# Tuning a nanobody against an SsgA family regulator

The target was an SsgA family sporulation and cell division regulator from Actinomycetes. Its binding site was a surface of strands and flanking loops, mixing aromatic and aliphatic side chains with polar ones.

Target sequence: MGHLARQTALPQAHDPRPQGGWDKSWYQVHTDIFEASFLPNGLMDLDVVCNAHVLVHLPDGSQWSATVFTITEVERLMVSGPGSDEALGGAYFRVPDALIVRNPGIDNITQVIARLIETDTFADIFQRLNECPRA

Starting nanobody (VHH): QVQLVESGGGLVQAGGSLRLSCVVSGSVSSNNPMGWYRQAPGKQRELVAAIASEVNTNYVDSVKGRFTISKDNAKKTVYLQMNSLKPEDTADYFCNLFRGSRRDTDVWGQGTQVTVSS

The predicted pose of the binder on its target:
């Protein structure tokens, strides 16, 4: 159990979300240029996260997602993960919008996301989740 | 807007099985994580299971090995297969779509009751 955002209060005053929300599986990061919410596969320490779904919110209101894996986690999933039998016994790996990183951890993944935004390659990997509000 | 409608609850004997369904309507990407929560009378709502993808799922310890969350993107439906049900599983079960932002609230269904008789 890492340092949860306990001081930000699970329910904020008058937060409409249920009190028993699933906060142990969601880790939020706020940077200068984006907010990200991480859903690791299973519960794991932040520095060893090797498989996580990531939701990214940009300042323009756009919402994006990708799933991030380490190389070793991809191998594990191919050998014995869900669907490996259907994939010719793990001969290939297909997850839409996958981002592969060498090193685990929320801090590393956050830095990678920031770099993708800085180099204007973010949208090549992350899928847009919402239609931009157009009025 | 996005709406979630649960179904499949009911009365079942201990040891039995139920399959809950949550149909998603509206314009939403299949990439938003979804989950099932439950609330027993006088208890706080708690997470039961969550799914982001076929390779990213989570379960509370008390249901591991008995419950399975899955989704069918073509039908825009998330399922909870509940096996080996126990009286302690009696609760209202709610489907949730996670938005991952303080600016957007999550979307919740209205719930479906599961009652497990001893």
């Amino acid at each position: 159990m890492g340092h949860l955002a306990r001081q930000t209060a699970l329910p904020q005053a008058h937060d409409p979300r249920p009190q028993g929300g699933w906060d142990k599986s969601w880790y939020q990061v706020h940077t200068d240029i984006f907010e990200a919410s991480f859903l690791p596969n299973g519960l794991m320490d932040l520095d060893v996260v090797c498989n996580a779904h990531v939701l990214v919110h940009l300042p323009d209101g756009s919402q994006w997602s990708a799933t991030v894996f380490t190389i070793t986690e991809v191998e594990r999933l191919m050998v014995s993960g869900p669907g490996s039998d259907e994939a010719l016994g793990g001969a290939y790996f297909r997850v839409p919008d996958a981002l592969i990183v060498r090193n685990p951890g929320i801090d590393n993944i956050t830095q990678v996301i920031a770099r993708l935004i800085e180099t204007d390659t973010f949208a090549d990997i992350f899928q847009r989740l919402n239609e931009c509000p157009r009025a | 807007q996005v709406q979630l409608v649960e179904s499949g609850g009911g009365l079942v004997q201990a040891g039995g099985s139920l399959r809950l369904s949550c149909v998603v309507s509206g314009s939403v990407s299949s990439n938003n994580p979804m989950g099932w929560y439950r609330q027993a009378p006088g208890k706080q709502r708690e997470l039961v299971a969550a799914i982001a993808s076929e390779v990213n799922t989570n379960y509370v310890d008390s249901v591991k090995g008995r419950f399975t969350i899955s989704k069918d993107n073509a039908k825009k439906t998330v399922y909870l297969q509940m096996n080996s049900l126990k009286p302690e599983d009696t609760a209202d079960y709610f489907c949730n779509l996670f938005r991952g932002s303080r600016r957007d609230t999550d979307v919740w269904g209205q719930g479906t009751q599961v009652t497990v008789s001893s």

Numbering runs sequentially along each chain, not by an antibody scheme. All structures and outcomes here were computed, not measured, so real binding could differ.

Initially, the binder's CDR1 lay against target His53 and Leu129, CDR2 reached target Leu39 through Gly42, and CDR3 covered target Trp26, Ser37 and Leu55. Each mutant was made from the best design so far, and only improvements were carried forward.

## Asn32Glu, Asn56Ser and Phe98Ser

Swapped into the starting design, these substitutions were predicted to impair binding severely. Binder Phe98 had rested on target Trp26, Ser37 and Leu55, Asn56 had hydrogen-bonded to the target's Leu39 backbone, and Asn32 had grazed target Leu129. The mutant could not be placed reliably. Losing the aromatic ring was a plausible cause, though not an isolated one.

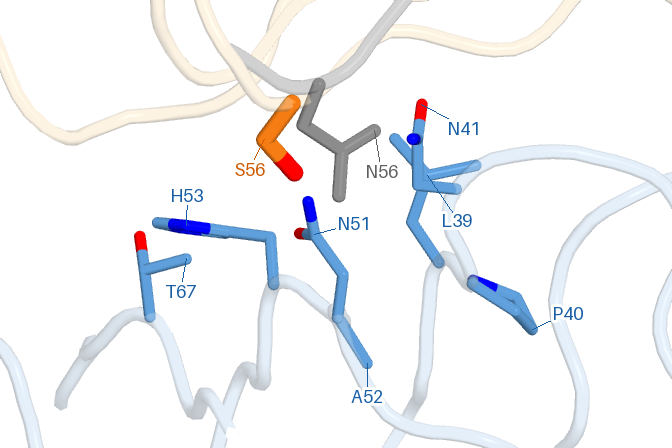
Asn56Ser is shown with the old side chain gray, the new one orange, and target residues including Leu39, Asn41 and Asn51 blue. In every panel, a dashed line is a polar contact in that particular model; only those that persist from model to model count as bonds in the text.

## Glu54Val

Predicted binding strength for Glu54Val seemed level with the starting design. Both side chains only brushed target Pro82, so this CDR2 position apparently contributed little.

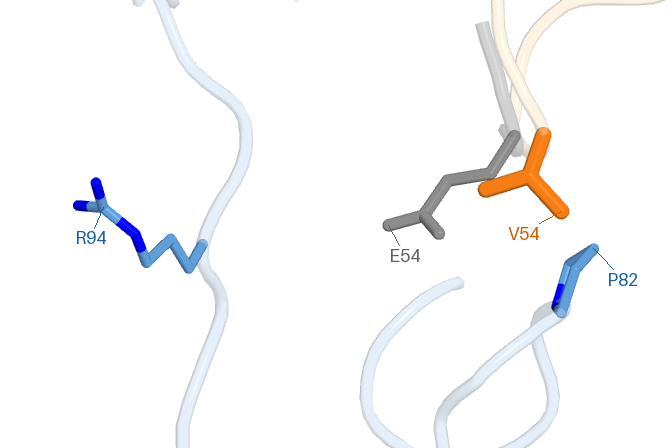
Glu54Val is shown with target Pro82 and Arg94.

## Asp104Thr

Modelled binding after Asp104Thr was on par with the starting design. This CDR3 residue lost its hydrogen bond to target Gln63 and found no lasting replacement, which suggested the bond was dispensable.

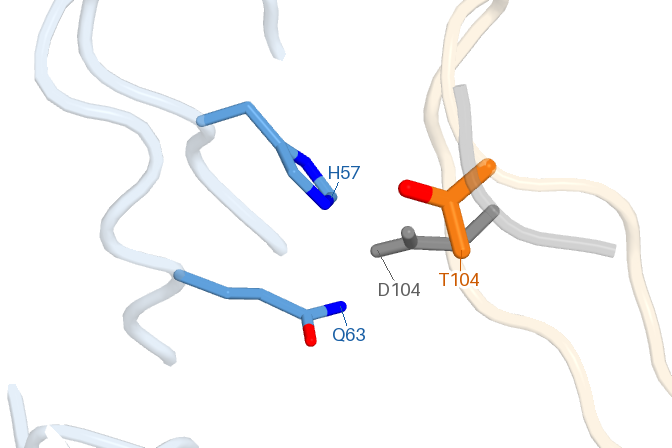
Asp104Thr is shown with target His57 and Gln63.

## Asn32Arg and Phe98Tyr

This mutant was predicted to bind better, and became the best design so far. Binder Tyr98 kept the ring's packing, extended it to target Lys24, and hydrogen-bonded to target Asp23, Gln28 and Ser37. A hydroxyl plausibly suited this hydrophobic patch with its polar rim.

In CDR1, the longer Arg32 lay along target Leu129, hydrogen-bonded to target Gln63 and formed a salt bridge with target Glu131. Either substitution could have driven the gain, and both were kept.

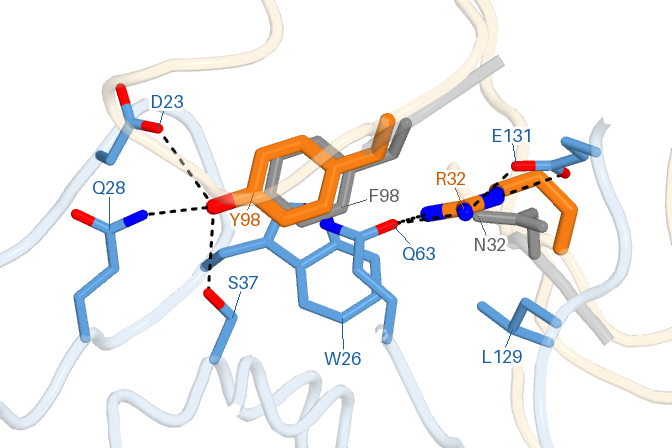
Phe98Tyr and Asn32Arg are shown with target Asp23, Trp26, Gln28, Ser37, Gln63, Leu129 and Glu131.

## Tyr98Gln and Asp106Asn

This pair was expected to leave the binder far less able to bind than the best design so far. No dependable pose emerged. Glutamine removed the binder's ring from target Trp26 and Leu55, while asparagine neutralized the CDR3 partner in a salt bridge with target Lys24. Either loss might have mattered.

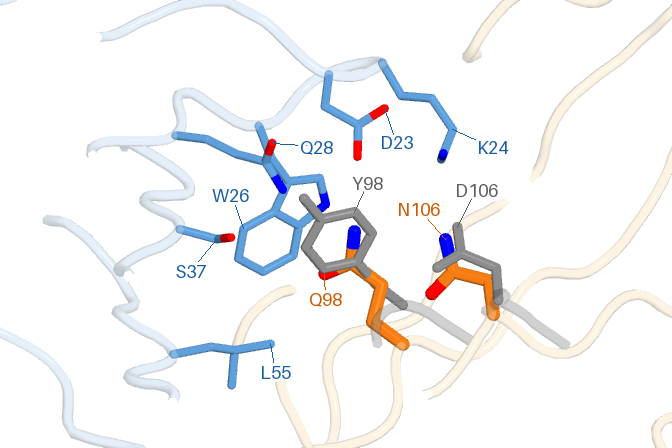
Tyr98Gln and Asp106Asn are laid onto the earlier pose, near target Asp23, Lys24 and Trp26.

## Asn31Asp, Arg32Asp and Gly100Pro

Introduced into the best design so far, these substitutions weakened predicted binding. Binder Asp31 kept its backbone hydrogen bond to target His53 and gained one to Ser65, but put negative charge near target Asp97. Binder Asp32 lost the arginine's contacts. Pro100 in CDR3 settled against target Trp26, Ser37 and Leu55, while binder Tyr98 lost hold of Ser37. Repulsion and crowding were both possible explanations.

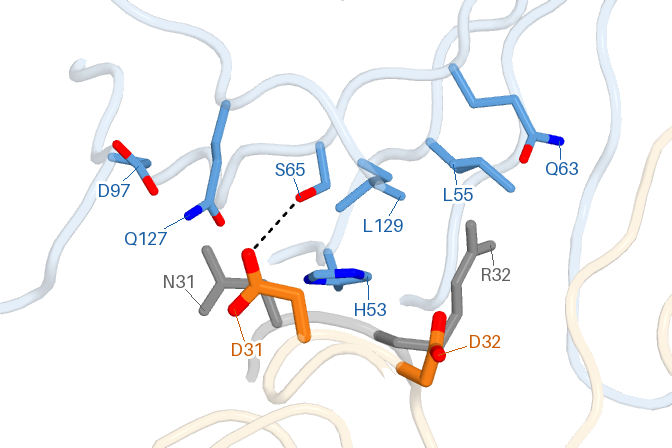
Asn31Asp and Arg32Asp are shown with target His53, Gln63, Ser65, Asp97 and Leu129.

## Gly100Ala and Asp104Gly

Computed binding strength for this mutant seemed far lower than for the best design so far. Both CDR3 positions had only skimmed the target, so their direct contacts did not explain the drop. Binder Arg32 lost target Gln63 and Leu129, perhaps because moving a glycine changed the shape of CDR3 and how the binder sat.

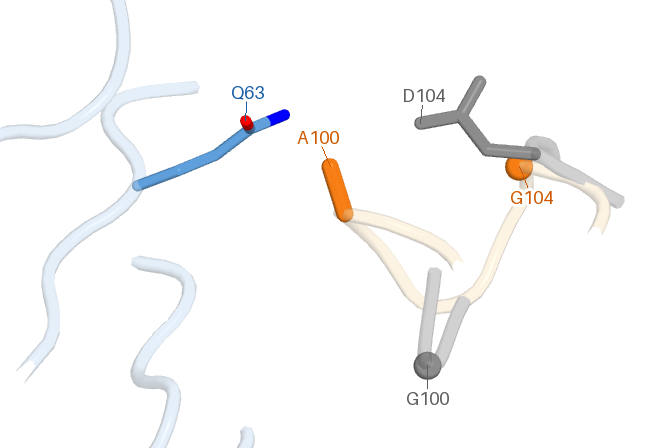
Gly100Ala and Asp104Gly are shown near target Gln63, with the old binder laid onto the new pose.

## Arg32Tyr

Predicted binding after Arg32Tyr roughly matched the best design so far, so arginine stayed. The tyrosine still hydrogen-bonded to target Gln63 and lay against target Leu129, but made no salt bridge with target Glu131. Reach and hydrogen bonding thus appeared sufficient here without a positive charge.

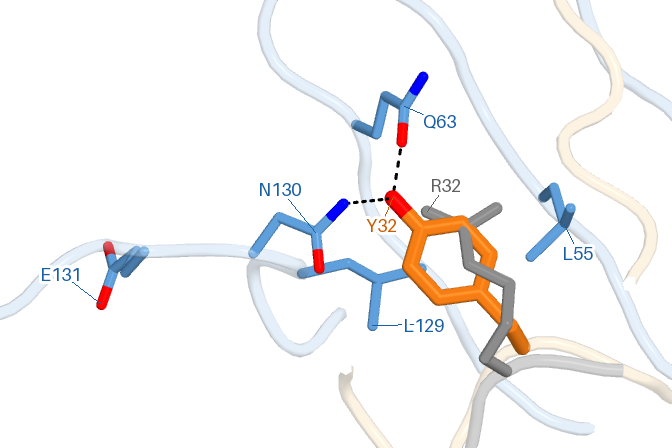
Arg32Tyr is shown with target Gln63, Leu129 and Glu131.

## Tyr98Lys and Asp104Gly

This mutant was predicted to bind far worse than the best design so far. Binder Lys98 still touched target Trp26 and Leu55 but made none of tyrosine's hydrogen bonds, Gly104 had no lasting contact, and the binder shifted. A flexible chain probably replaced the ring poorly, although Asp104Gly could also have contributed.

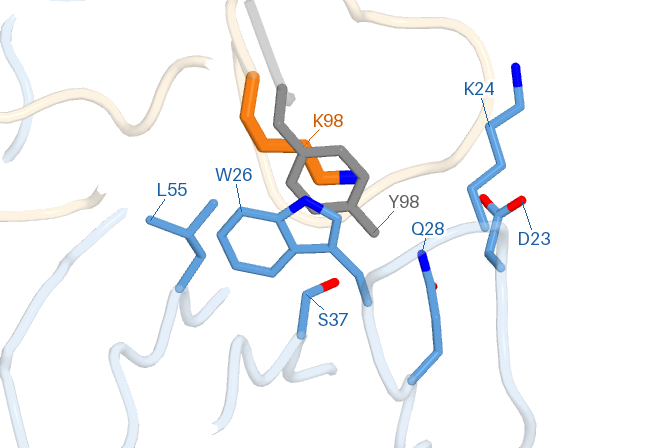
Tyr98Lys is shown with target Asp23, Trp26, Gln28, Ser37 and Leu55.

## Ser27Phe and Asp106Ser

These substitutions were expected to leave the binder less able to bind than the best design so far. Phe27 in CDR1 gained packing against target Asn130 and Glu131. However, binder Ser106 gave up the salt bridge to target Lys24, and binder Tyr98 lost its contacts with target Asp23 and Lys24. The aspartate may have helped organize that corner of the interface.

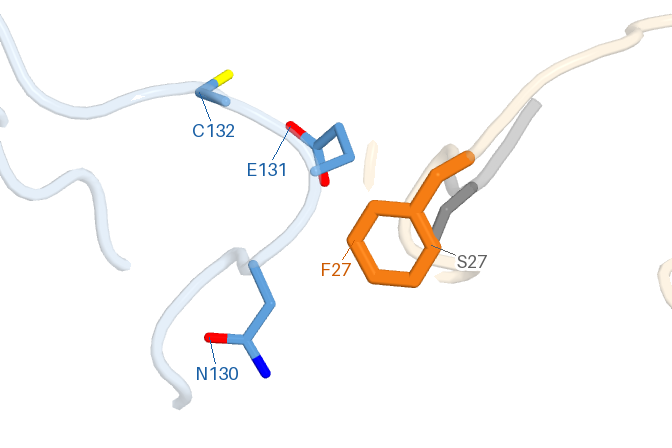
Ser27Phe is shown with target Asn130, Glu131 and Cys132.

## Pro33Tyr and Tyr98Glu

Placed in the best design so far, this pair sharply impaired modelled binding. Binder Pro33 had sat against target Trp26, His53 and Leu55, whereas the bulkier tyrosine met target Ser25, Trp26 and Leu39 in a displaced pose. Binder Glu98 hydrogen-bonded to target Ser25 and Trp26 in place of the former partners. Both substitutions disturbed the same patch, so neither could be singled out.

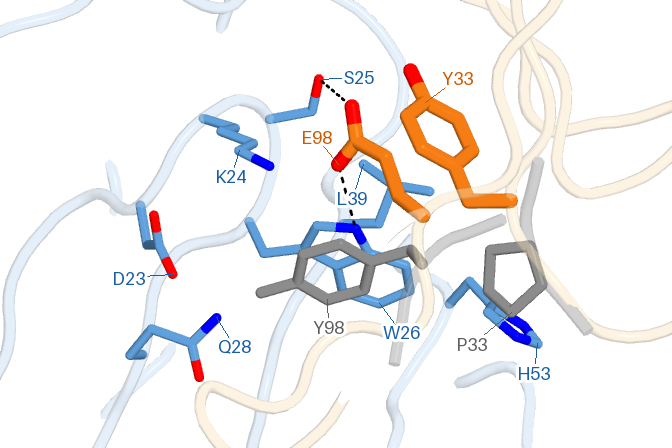
Tyr98Glu and Pro33Tyr are shown with target Ser25, Trp26, Leu39 and His53.

## Asn56Trp

Predicted binding strength for Asn56Trp was far higher than for the best design so far, and it was carried forward. The CDR2 asparagine had hydrogen-bonded to target Asn51 and the Leu39 backbone. Tryptophan kept a bond to Asn51 while spreading over target Leu39, Asn41, Ala52, His53 and Thr67.

An indole offers both a broad face and a hydrogen-bond donor. The added packing apparently outweighed the losses, which included the bond from binder Asn31 to target Gln127.

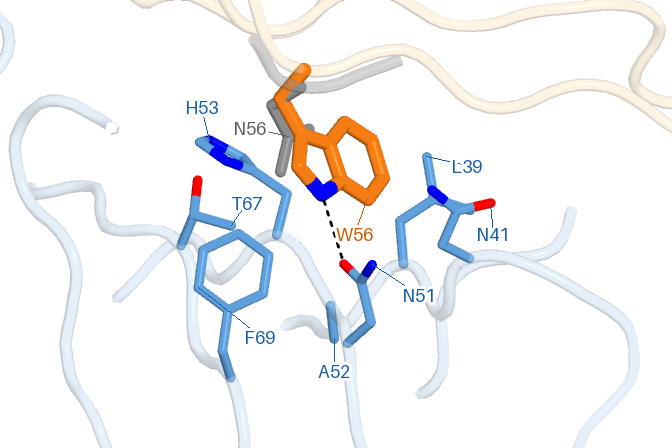
Asn56Trp is shown with target Leu39, Asn41, Asn51, His53 and Thr67, with the old binder laid onto the new pose.

## Tyr98Phe and Arg99Leu

Computed binding after these substitutions was far worse than that of the new best design. Binder Phe98 touched target Trp26 and Leu39, but lost the hydrogen bonds to Gln28 and Ser37. Binder Leu99 retained a backbone bond to target His57 but not Gln63. This fitted a role for the tyrosine hydroxyl without separating it from the loss of arginine.

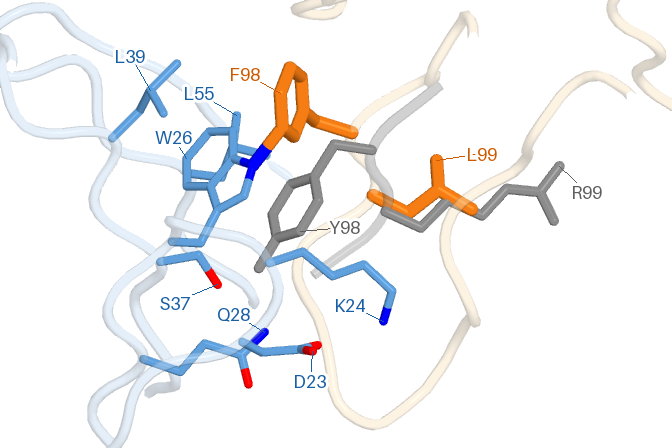
Tyr98Phe and Arg99Leu are shown with target Trp26, Gln28, Ser37 and Leu39.

## Ser27Val, Ser53Gly and Asn58Thr

This mutant was predicted to bind better, and became the best design so far. In CDR2, Thr58 traded a hydrogen bond to the target's Pro40 backbone for bonds to target Asn41 and the Gly42 backbone, plus packing against Leu39 and Asn41. Threonine's methyl and hydroxyl plausibly suited that mixed surface. Binder Val27 leaned on target Glu131, and binder Gly53 grazed target His53. Their individual contributions remained unresolved.

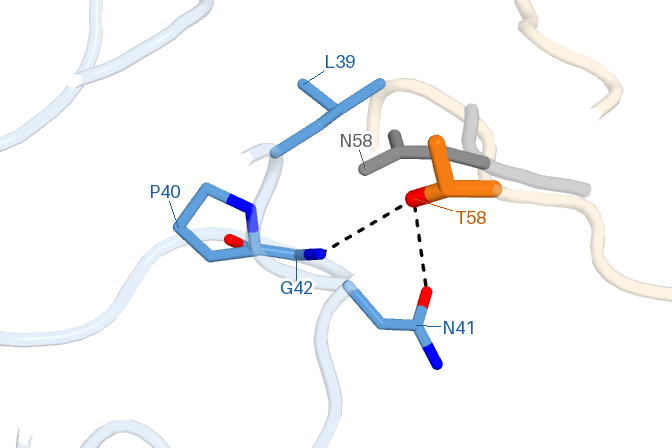
Asn58Thr is shown with target Leu39, Pro40, Asn41 and Gly42.

## Tyr98Arg

Tyr98Arg was expected to leave the binder far less able to bind than the best design so far, and yielded no credible pose. This substitution isolated the position. Arginine probably could not reproduce the ring's fit against target Trp26 and Leu55, and its charge may have been unwelcome beside target Lys24.

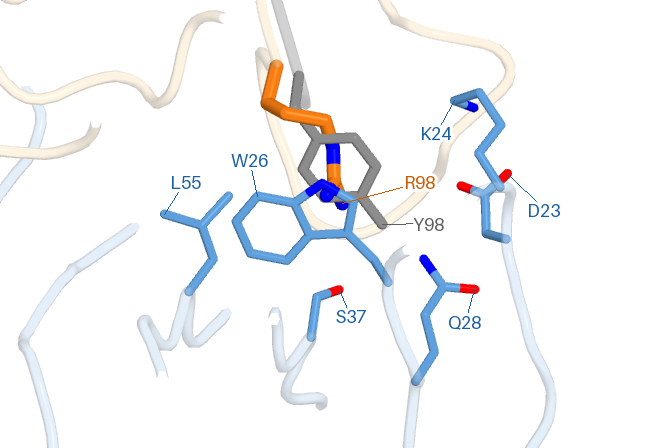
Tyr98Arg is laid onto the earlier pose, near target Asp23, Lys24, Trp26 and Leu55.

## Ala52Gln and Gly100Leu

Added to the best design so far, these substitutions reduced predicted binding. Binder Gln52 contacted target His53 as alanine had, and Leu100 gained packing against target Leu55, Gln63 and Leu129. Meanwhile, binder Val27 and Ser29 lost target Glu131, suggesting that the added bulk nudged CDR1 away.

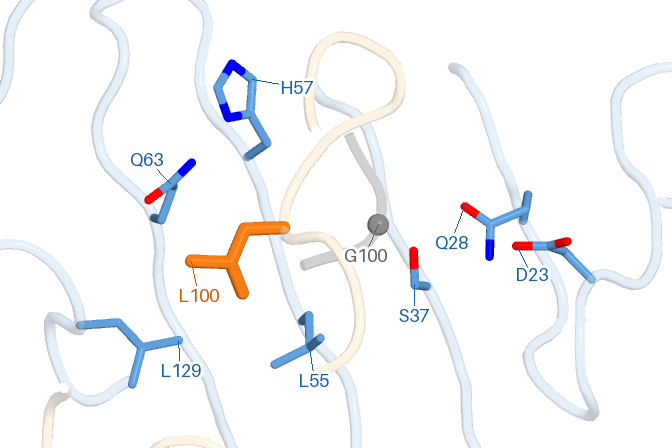
Gly100Leu is shown with target Leu55, Gln63 and Leu129.

## The final design and what the target wanted

The best design overall carried Ser27Val, Asn32Arg, Ser53Gly, Asn56Trp, Asn58Thr and Phe98Tyr. It was predicted to bind far better than the start, with a confidently modelled interface.

Final sequence: QVQLVESGGGLVQAGGSLRLSCVVSGVVSSNRPMGWYRQAPGKQRELVAAIAGEVWTTYVDSVKGRFTISKDNAKKTVYLQMNSLKPEDTADYFCNLYRGSRRDTDVWGQGTQVTVSS

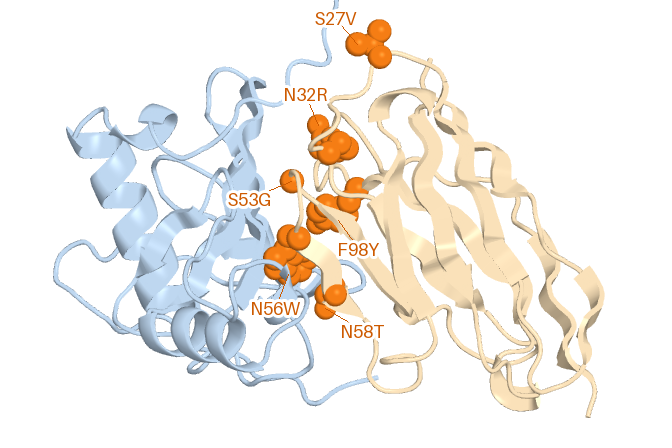
The final complex is shown with the target pale blue, the binder pale orange, and side chains that differ from the start as orange spheres.

The predictions favored two aromatic anchors on the binder that could also hydrogen-bond: Tyr98 against target Trp26, Leu55 and their polar rim, and Trp56 across target Leu39, Asn51 and His53. Single substitutions supported both. At binder position 32, arginine or tyrosine served about equally to reach target Gln63 and Leu129.

With less certainty, because the evidence came from combined substitutions, the predictions also favored threonine at binder position 58, an acid at 106 facing target Lys24, and keeping binder Pro33 and Gly100. They argued against replacing Tyr98, making binder positions 31 and 32 acidic, or enlarging position 100, where new contacts came with losses elsewhere.